A phenylalanine in a loop of histidinol-phosphatase marked the site for this nanobody, forming a nonpolar patch with a tryptophan and a valine from a nearby helix. All structures and binding effects described here came from computational prediction, and none was measured.

Target sequence: MRLALFDLDNTLLGGDSDHAWGDYLCERGFLDPIAYKTRNDEFYQDYLAGKLDNAAYLNFCLEILGRTEMAVLDAWHSDYMRDCIEPIVLPQALELLKKHRDAGDKLVIITATNRFVTAPIAARLGVETLIATECEMVDGRYSGRSTDIPCFREGKVTRLNRWLEETGYSLDDSYFYSDSMNDLPLLEQVANPVAVDPDPNLRAEAEKRGWPVISLRG

Starting nanobody: EVQLVESGGGLVKPGGSLRLSCAASGFDFSDYNMAWFRQAPGKEREFVSAINLKGFPIYADSVKGRFTISRDNAKNSLYLQMNSLRAEDTAVYYCARVEAKLYVWLASELDYWGQGTLVTVSS

A model of the two together, with the target as the first chain:
Amino acid sequence: MRLALFDLDNTLLGGDSDHAWGDYLCERGFLDPIAYKTRNDEFYQDYLAGKLDNAAYLNFCLEILGRTEMAVLDAWHSDYMRDCIEPIVLPQALELLKKHRDAGDKLVIITATNRFVTAPIAARLGVETLIATECEMVDGRYSGRSTDIPCFREGKVTRLNRWLEETGYSLDDSYFYSDSMNDLPLLEQVANPVAVDPDPNLRAEAEKRGWPVISLRG
Amino acid sequence: EVQLVESGGGLVKPGGSLRLSCAASGFDFSDYNMAWFRQAPGKEREFVSAINLKGFPIYADSVKGRFTISRDNAKNSLYLQMNSLRAEDTAVYYCARVEAKLYVWLASELDYWGQGTLVTVSS
Repeated sequence: MRLALFDLDNTLLGGDSDHAWGDYLCERGFLDPIAYKTRNDEFYQDYLAGKLDNAAYLNFCLEILGRTEMAVLDAWHSDYMRDCIEPIVLPQALELLKKHRDAGDKLVIITATNRFVTAPIAARLGVETLIATECEMVDGRYSGRSTDIPCFREGKVTRLNRWLEETGYSLDDSYFYSDSMNDLPLLEQVANPVAVDPDPNLRAEAEKRGWPVISLRG
Repeated sequence: EVQLVESGGGLVKPGGSLRLSCAASGFDFSDYNMAWFRQAPGKEREFVSAINLKGFPIYADSVKGRFTISRDNAKNSLYLQMNSLRAEDTAVYYCARVEAKLYVWLASELDYWGQGTLVTVSS
């Protein structure tokens, strides 16, 4: 069975699901927007200085999960899906997913955004297999920390290879759709890399390498 | 002294309705988020509904569409209208105060609870 791999944010969605989650919480008064922005700006300055602590940043993004009842998180996420995600589901992304599904391909979403945010989105898109940044669970509740290798850049390749070993799938004739230069390590590993609405750096790299460039946004 | 006093519980047939009230005193009610939790025999307290300072309500999936939370800041009161009641809704219902500048939505971390009002749904 041929693999069809998809990045989620800015590829199948017309925006970033993790950013939208933070905005939802701030706009609805479940996070303090001033305190959240201040901390987020500090991480951004570390990123620009080349000294971002990725584990600390992930834990900052996830800490609300550890301070919130699962039923409350589910209620928030249900509203977030309706109000923030449904409007950015791309009709052409659904057509692309259907094309691969009709061809008998195994559909996989592989994303740097954490599993709590993205699992219901993957379900909405009809994609059963999700490889995402993982959230630590202790006694049936989120701890507020990440776990496992982050599903980002080279970490996407590491996480995918482990899944391939566990399941017996191969990358023979495989596809990978992404918008971001951050995904170059995985794009280099598949048989059919495809740039989707790419950032300028990925657009230039795709042209150089002869990779298809498509748009799912019209 | 912070006090939360629930009322309006009782026995009702499946499909019936009840309206719960929570009278708050000893604090500035309008400065806090408020929530309803419930506890069935032998189970842990579970989230039912909450309403924040802006009046935005949230509901557990099991009650969404059947229950309506509201608040009246002039009367220092929180309400839960419960419609289409089911046997599974049988529990002691608790009113809880939740910090306005919140990053904590865990029952184990909330300090102020009412004594509870019993709702029994039975044929």

Numbering is sequential along each chain, with no antibody scheme. In the starting model, the binder's CDR2 lay against target Arg28, Phe30 and Trp76, while CDR3 reached from Phe30 to the Arg67–Glu69 stretch. This nanobody was the first lead, and each design was made from and compared with the current lead.

The first design paired Trp105Val with Leu106Lys in CDR3 and was predicted to be severely damaging. Binder Trp105 had rested against target Phe30, Thr68, Val72 and Trp76, and Leu106 against target Arg67, Thr68, Glu69 and Arg141. The variant could not be placed reliably. Losing the broad indole ring or bringing a positive charge near two arginines could each have been responsible.

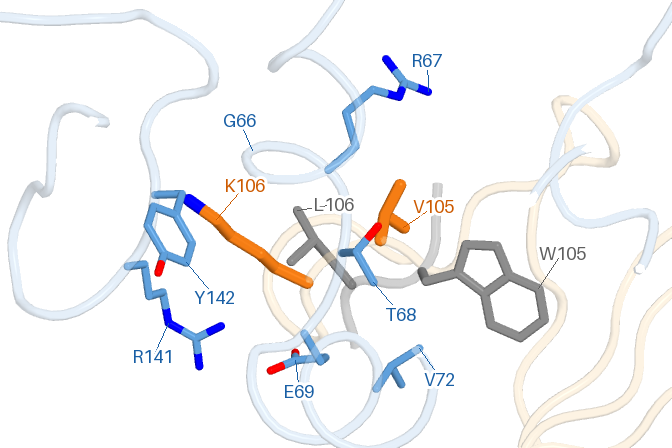
Trp105Val and Leu106Lys, with old side chains in gray, new ones in orange, and target residues including Arg67, Val72 and Arg141 in blue. Throughout, dashed lines are the polar contacts of just the one model drawn; a bond that most other predictions lack is treated as absent in the text.

Leu106Ser alone was also predicted to be severely damaging. No dependable complex emerged, probably because a short, polar serine could not cover the surface that leucine had covered, which included the nonpolar stems of charged target side chains.

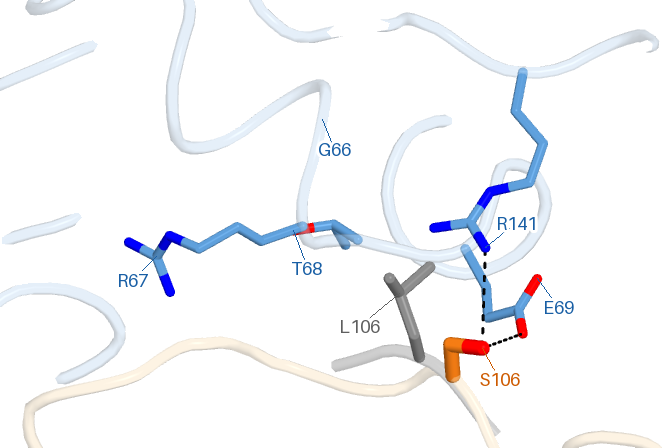
Leu106Ser beside target Arg67, Thr68, Glu69 and Arg141.

Combining Asn52Glu in CDR2 with Tyr103Ile in CDR3 was predicted to be highly damaging. Binder Asn52 had hydrogen-bonded to the backbone of target Arg28, while Tyr103 had lain against target Leu31 and Asp32 and bonded to the latter's backbone. With the new binding mode uncertain, neither replacement could be singled out.

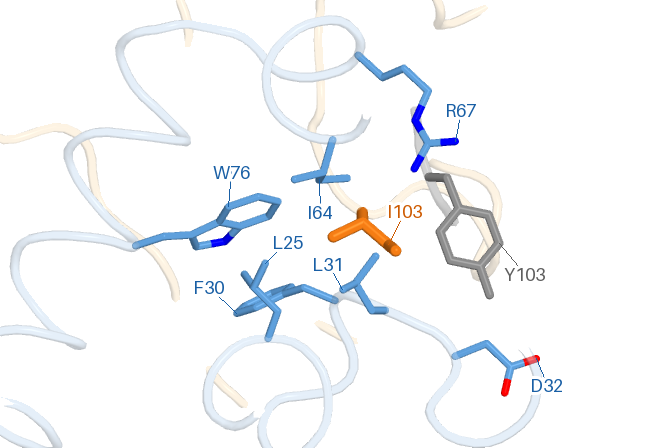
Tyr103Ile laid onto the earlier design's pose, near target Leu31, Asp32 and Ile64.

The CDR2 pair Asn52His and Phe56Met was predicted to be severely damaging. Binder Phe56 had covered target Arg28 and Phe30, next to the Asn52 hydrogen bond. Histidine may have crowded the target loop, or flexible methionine may have substituted poorly for a flat ring, but there was no trustworthy pose to distinguish these ideas.

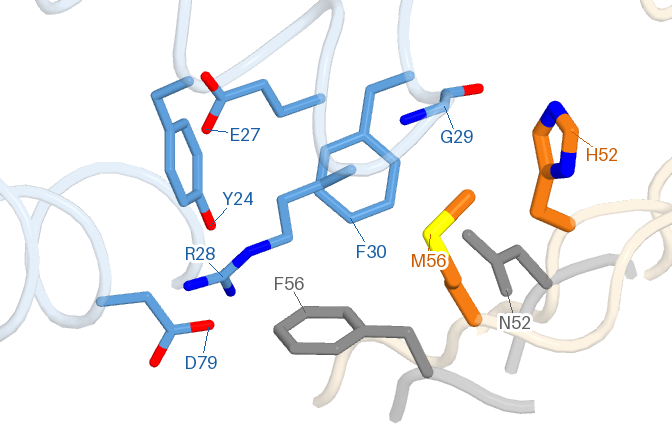
Asn52His and Phe56Met with target Arg28, Gly29 and Phe30.

Leu106Ile was predicted to be damaging, though less so than serine. Its model was too uncertain to show whether the contacts with target Arg67–Glu69 and Arg141 survived. Isoleucine matches leucine in size and hydrophobicity but branches closer to the backbone, suggesting that shape mattered here too.

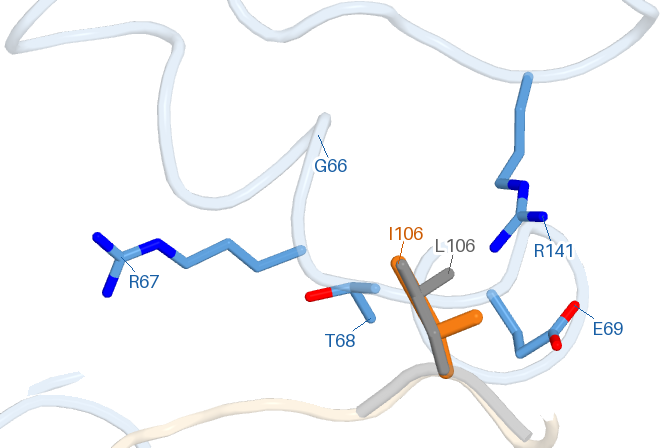
Leu106Ile near target Arg67, Thr68, Glu69 and Arg141.

In CDR2, Lys54Arg was predicted to be tolerated, leaving the ranking about level. Lysine had only grazed target Glu27, whereas arginine hydrogen-bonded to its backbone. The charge was preserved, the added bond brought no evident benefit, and the current lead kept lysine.

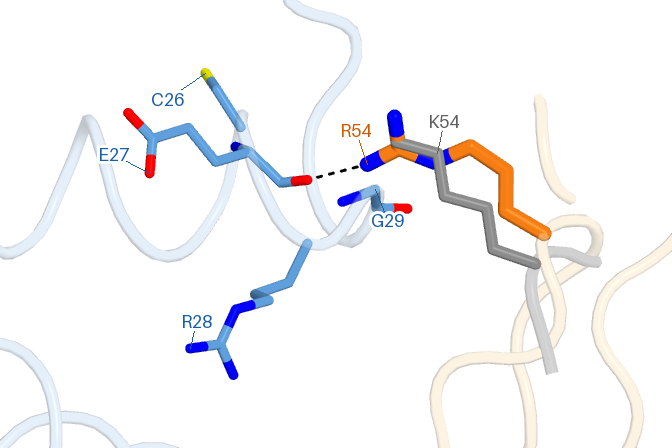
Lys54Arg alongside target Cys26, Glu27, Arg28 and Gly29.

A design carrying Val104Ala and Leu106Asp was predicted to be highly damaging. It yielded no reliable arrangement of the two proteins. Binder Val104 had only brushed target Arg67, so exchanging the well-packed leucine for a short, charged side chain seemed the likelier cause, although the pair did not separate the effects.

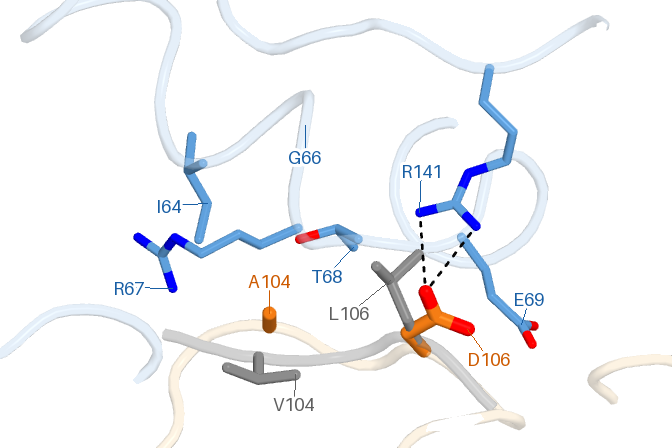
Val104Ala and Leu106Asp with target Arg67, Glu69 and Arg141.

Ile58His, in CDR2, was predicted to be severely damaging. Isoleucine had nestled against target Phe30 and Trp76, and the variant had no convincing placement. Histidine's ring nitrogens need hydrogen-bond partners when buried, which this aromatic patch probably could not supply.

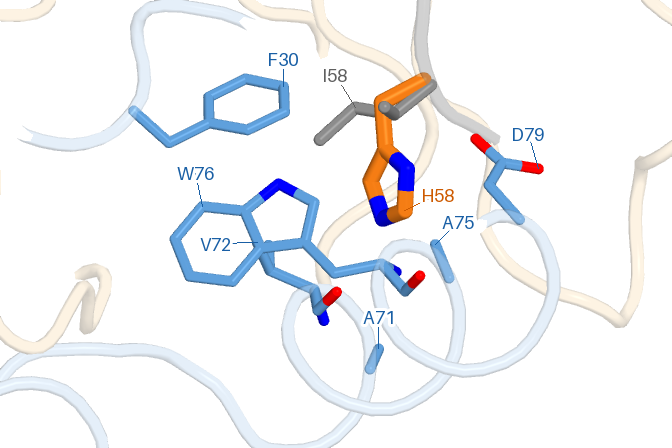
Ile58His laid onto the earlier design's pose, near target Phe30, Ala75 and Trp76.

Val104Thr was predicted to be advantageous, and this design became the current lead. Threonine keeps valine's branched shape but trades a methyl for a hydroxyl, which may have suited a position making only glancing contact with target Arg67 before and after. Elsewhere, binder Ile58 gained contact with target Ala75. The local contacts did not explain the improvement.

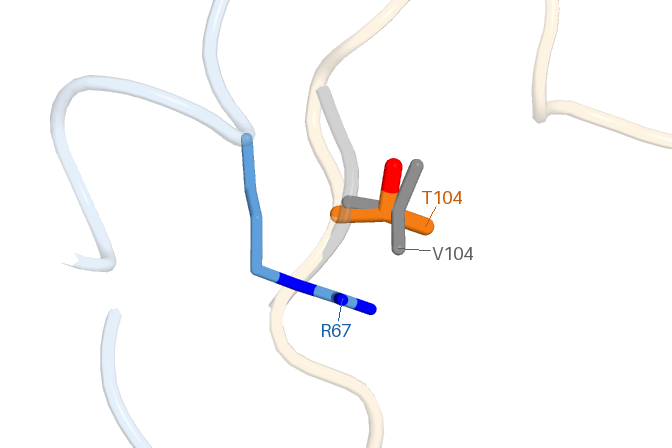
Val104Thr next to target Arg67.

On that background, Trp105Leu with Leu106Tyr was predicted to be severely damaging. Both original residues had combined side-chain packing with main-chain hydrogen bonds to the target's Arg67–Glu69 stretch. Shrinking one and enlarging the other plausibly spoiled that fit, though the resulting model was too doubtful to show how.

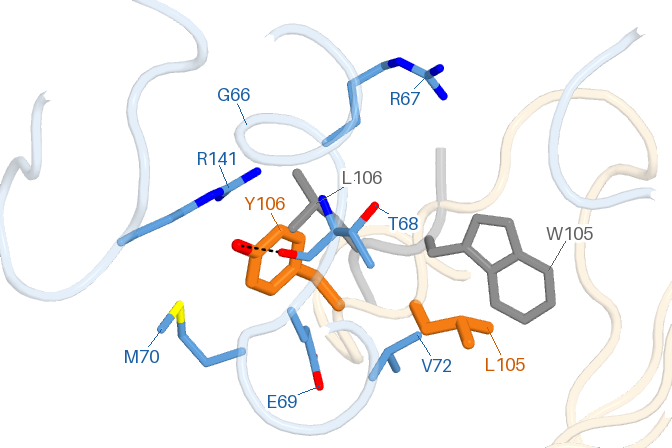
Trp105Leu and Leu106Tyr among target Arg67, Thr68, Glu69, Val72 and Arg141.

Together, the CDR3 replacements Leu102Glu and Asp111Glu were predicted to be advantageous, and both joined Thr104 in the current lead. Neither position had touched the target consistently. Afterwards Glu102 just reached target Arg67 and Glu111 still made no lasting contact, while binder Ile58 and Tyr103 lost their packing against target Ala75 and Arg67, respectively. Trading an apparently exposed leucine for an acid near arginine may have helped, but the contacts gave no clear explanation and neither replacement was tested alone.

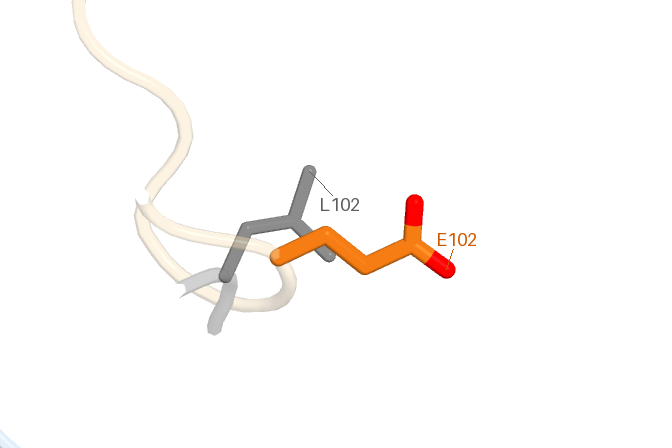
Leu102Glu, with no target residue close enough to be drawn.

Trp105Asn was predicted to be highly damaging. Tryptophan had bridged target Phe30 and the helix bearing Val72 and Trp76, and without it no credible pose was found. Small, polar asparagine presumably could not fill that space.

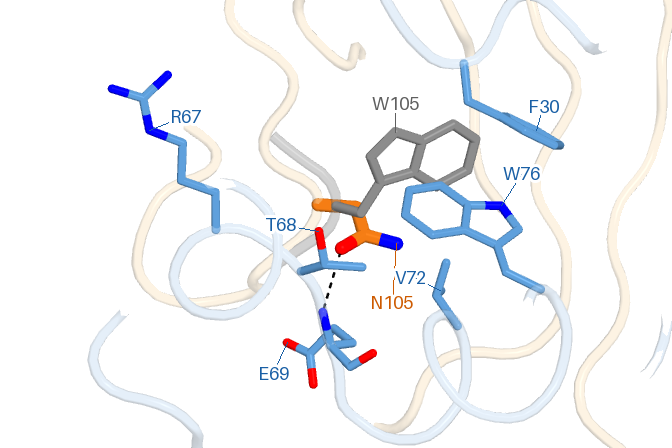
Trp105Asn facing target Phe30, Thr68, Val72 and Trp76.

Thr104Ser with Leu106Asn was predicted to be severely damaging as well. The binder's position became uncertain. Threonine had met target Arg67 only lightly, so losing leucine's nonpolar packing was the more plausible cause, in line with Leu106Ser, although a contribution from position 104 remained possible.

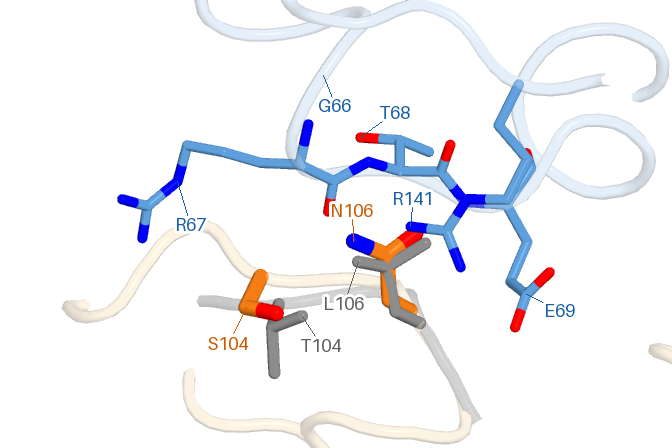
Thr104Ser and Leu106Asn beside target Arg67, Thr68, Glu69 and Arg141.

Trp105Tyr was predicted to be damaging, but less so than asparagine. Tyrosine retained the main-chain bonds to target Arg67 and Glu69 and the packing against Thr68, Val72 and Trp76, yet lost Phe30. A single aromatic ring apparently preserved the pose, whereas spanning the whole patch took the larger indole.

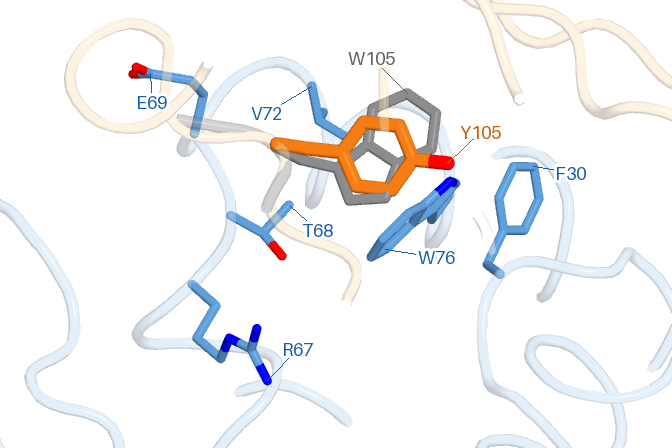
Trp105Tyr with target Phe30, Thr68, Val72 and Trp76.

Tyr103Leu was predicted to be tolerated, with no clear gain or loss. Leucine kept the contact with target Leu31 and the backbone hydrogen bond to Arg67, and also reached Ile64. Binder Ile58 regained target Ala75, and binder Glu109 formed a salt bridge with target Arg67. The aromatic ring thus seemed dispensable, but the replacement was not carried forward.

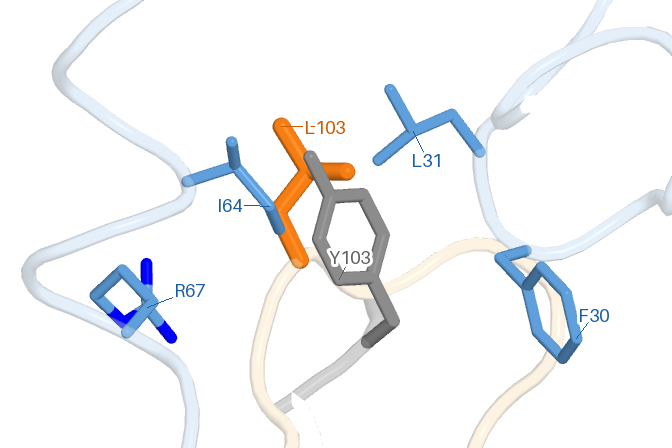
Tyr103Leu near target Leu31, Ile64 and Arg67.

Asn52Ser was predicted to be strongly advantageous and was carried into the lead. Serine preserved the hydrogen bond to the backbone of target Arg28 and added packing against Gly29 and Phe30. Binder Asn33 in CDR1 gained bonds to the backbone of those two residues, and binder Lys54 gained one to that of target Glu27. The shorter side chain probably let the target loop settle closer, a reading consistent with the poor results of the pairs containing bulkier glutamate or histidine here.

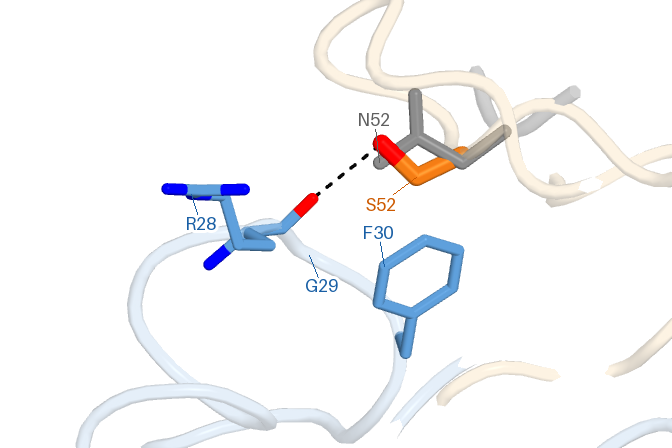
Asn52Ser against target Arg28, Gly29 and Phe30.

The best design overall carried Asn52Ser, Leu102Glu, Val104Thr and Asp111Glu. Its predicted binding ranked far above that of the start, and its interface was modelled with confidence.

Final nanobody: EVQLVESGGGLVKPGGSLRLSCAASGFDFSDYNMAWFRQAPGKEREFVSAISLKGFPIYADSVKGRFTISRDNAKNSLYLQMNSLRAEDTAVYYCARVEAKEYTWLASELEYWGQGTLVTVSS

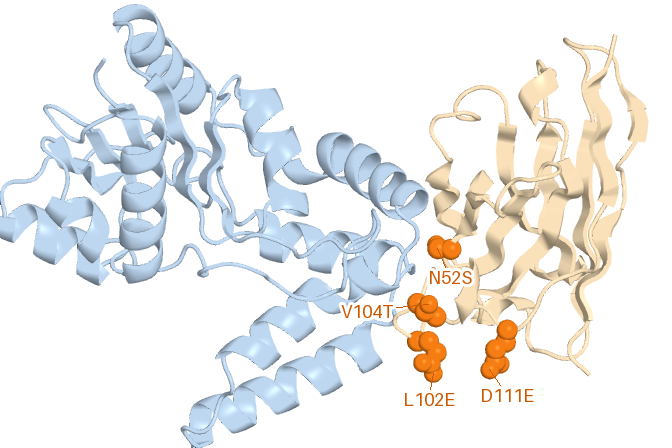
The whole final complex, with the target in pale blue, the binder in pale orange and side chains differing from the start as orange spheres.

For this target, the predictions favored a closely fitted hydrophobic center: binder Trp105 spanning target Phe30, Val72 and Trp76, Leu106 along target Arg67–Glu69 and Arg141, and nonpolar Ile58 against the aromatic patch. Beside it, they favored a small hydrogen-bonding serine at binder position 52, with binder Asn33 and Lys54 also engaging the backbone of target Glu27–Phe30. The binder's edge allowed more variety, with lysine or arginine at 54 and tyrosine or leucine at 103, while threonine at 104 and the glutamate pair at 102 and 111 were preferred. The changes to avoid were a smaller side chain at 105, histidine at 58, a polar or differently branched residue at 106 and, less certainly, added bulk at 52.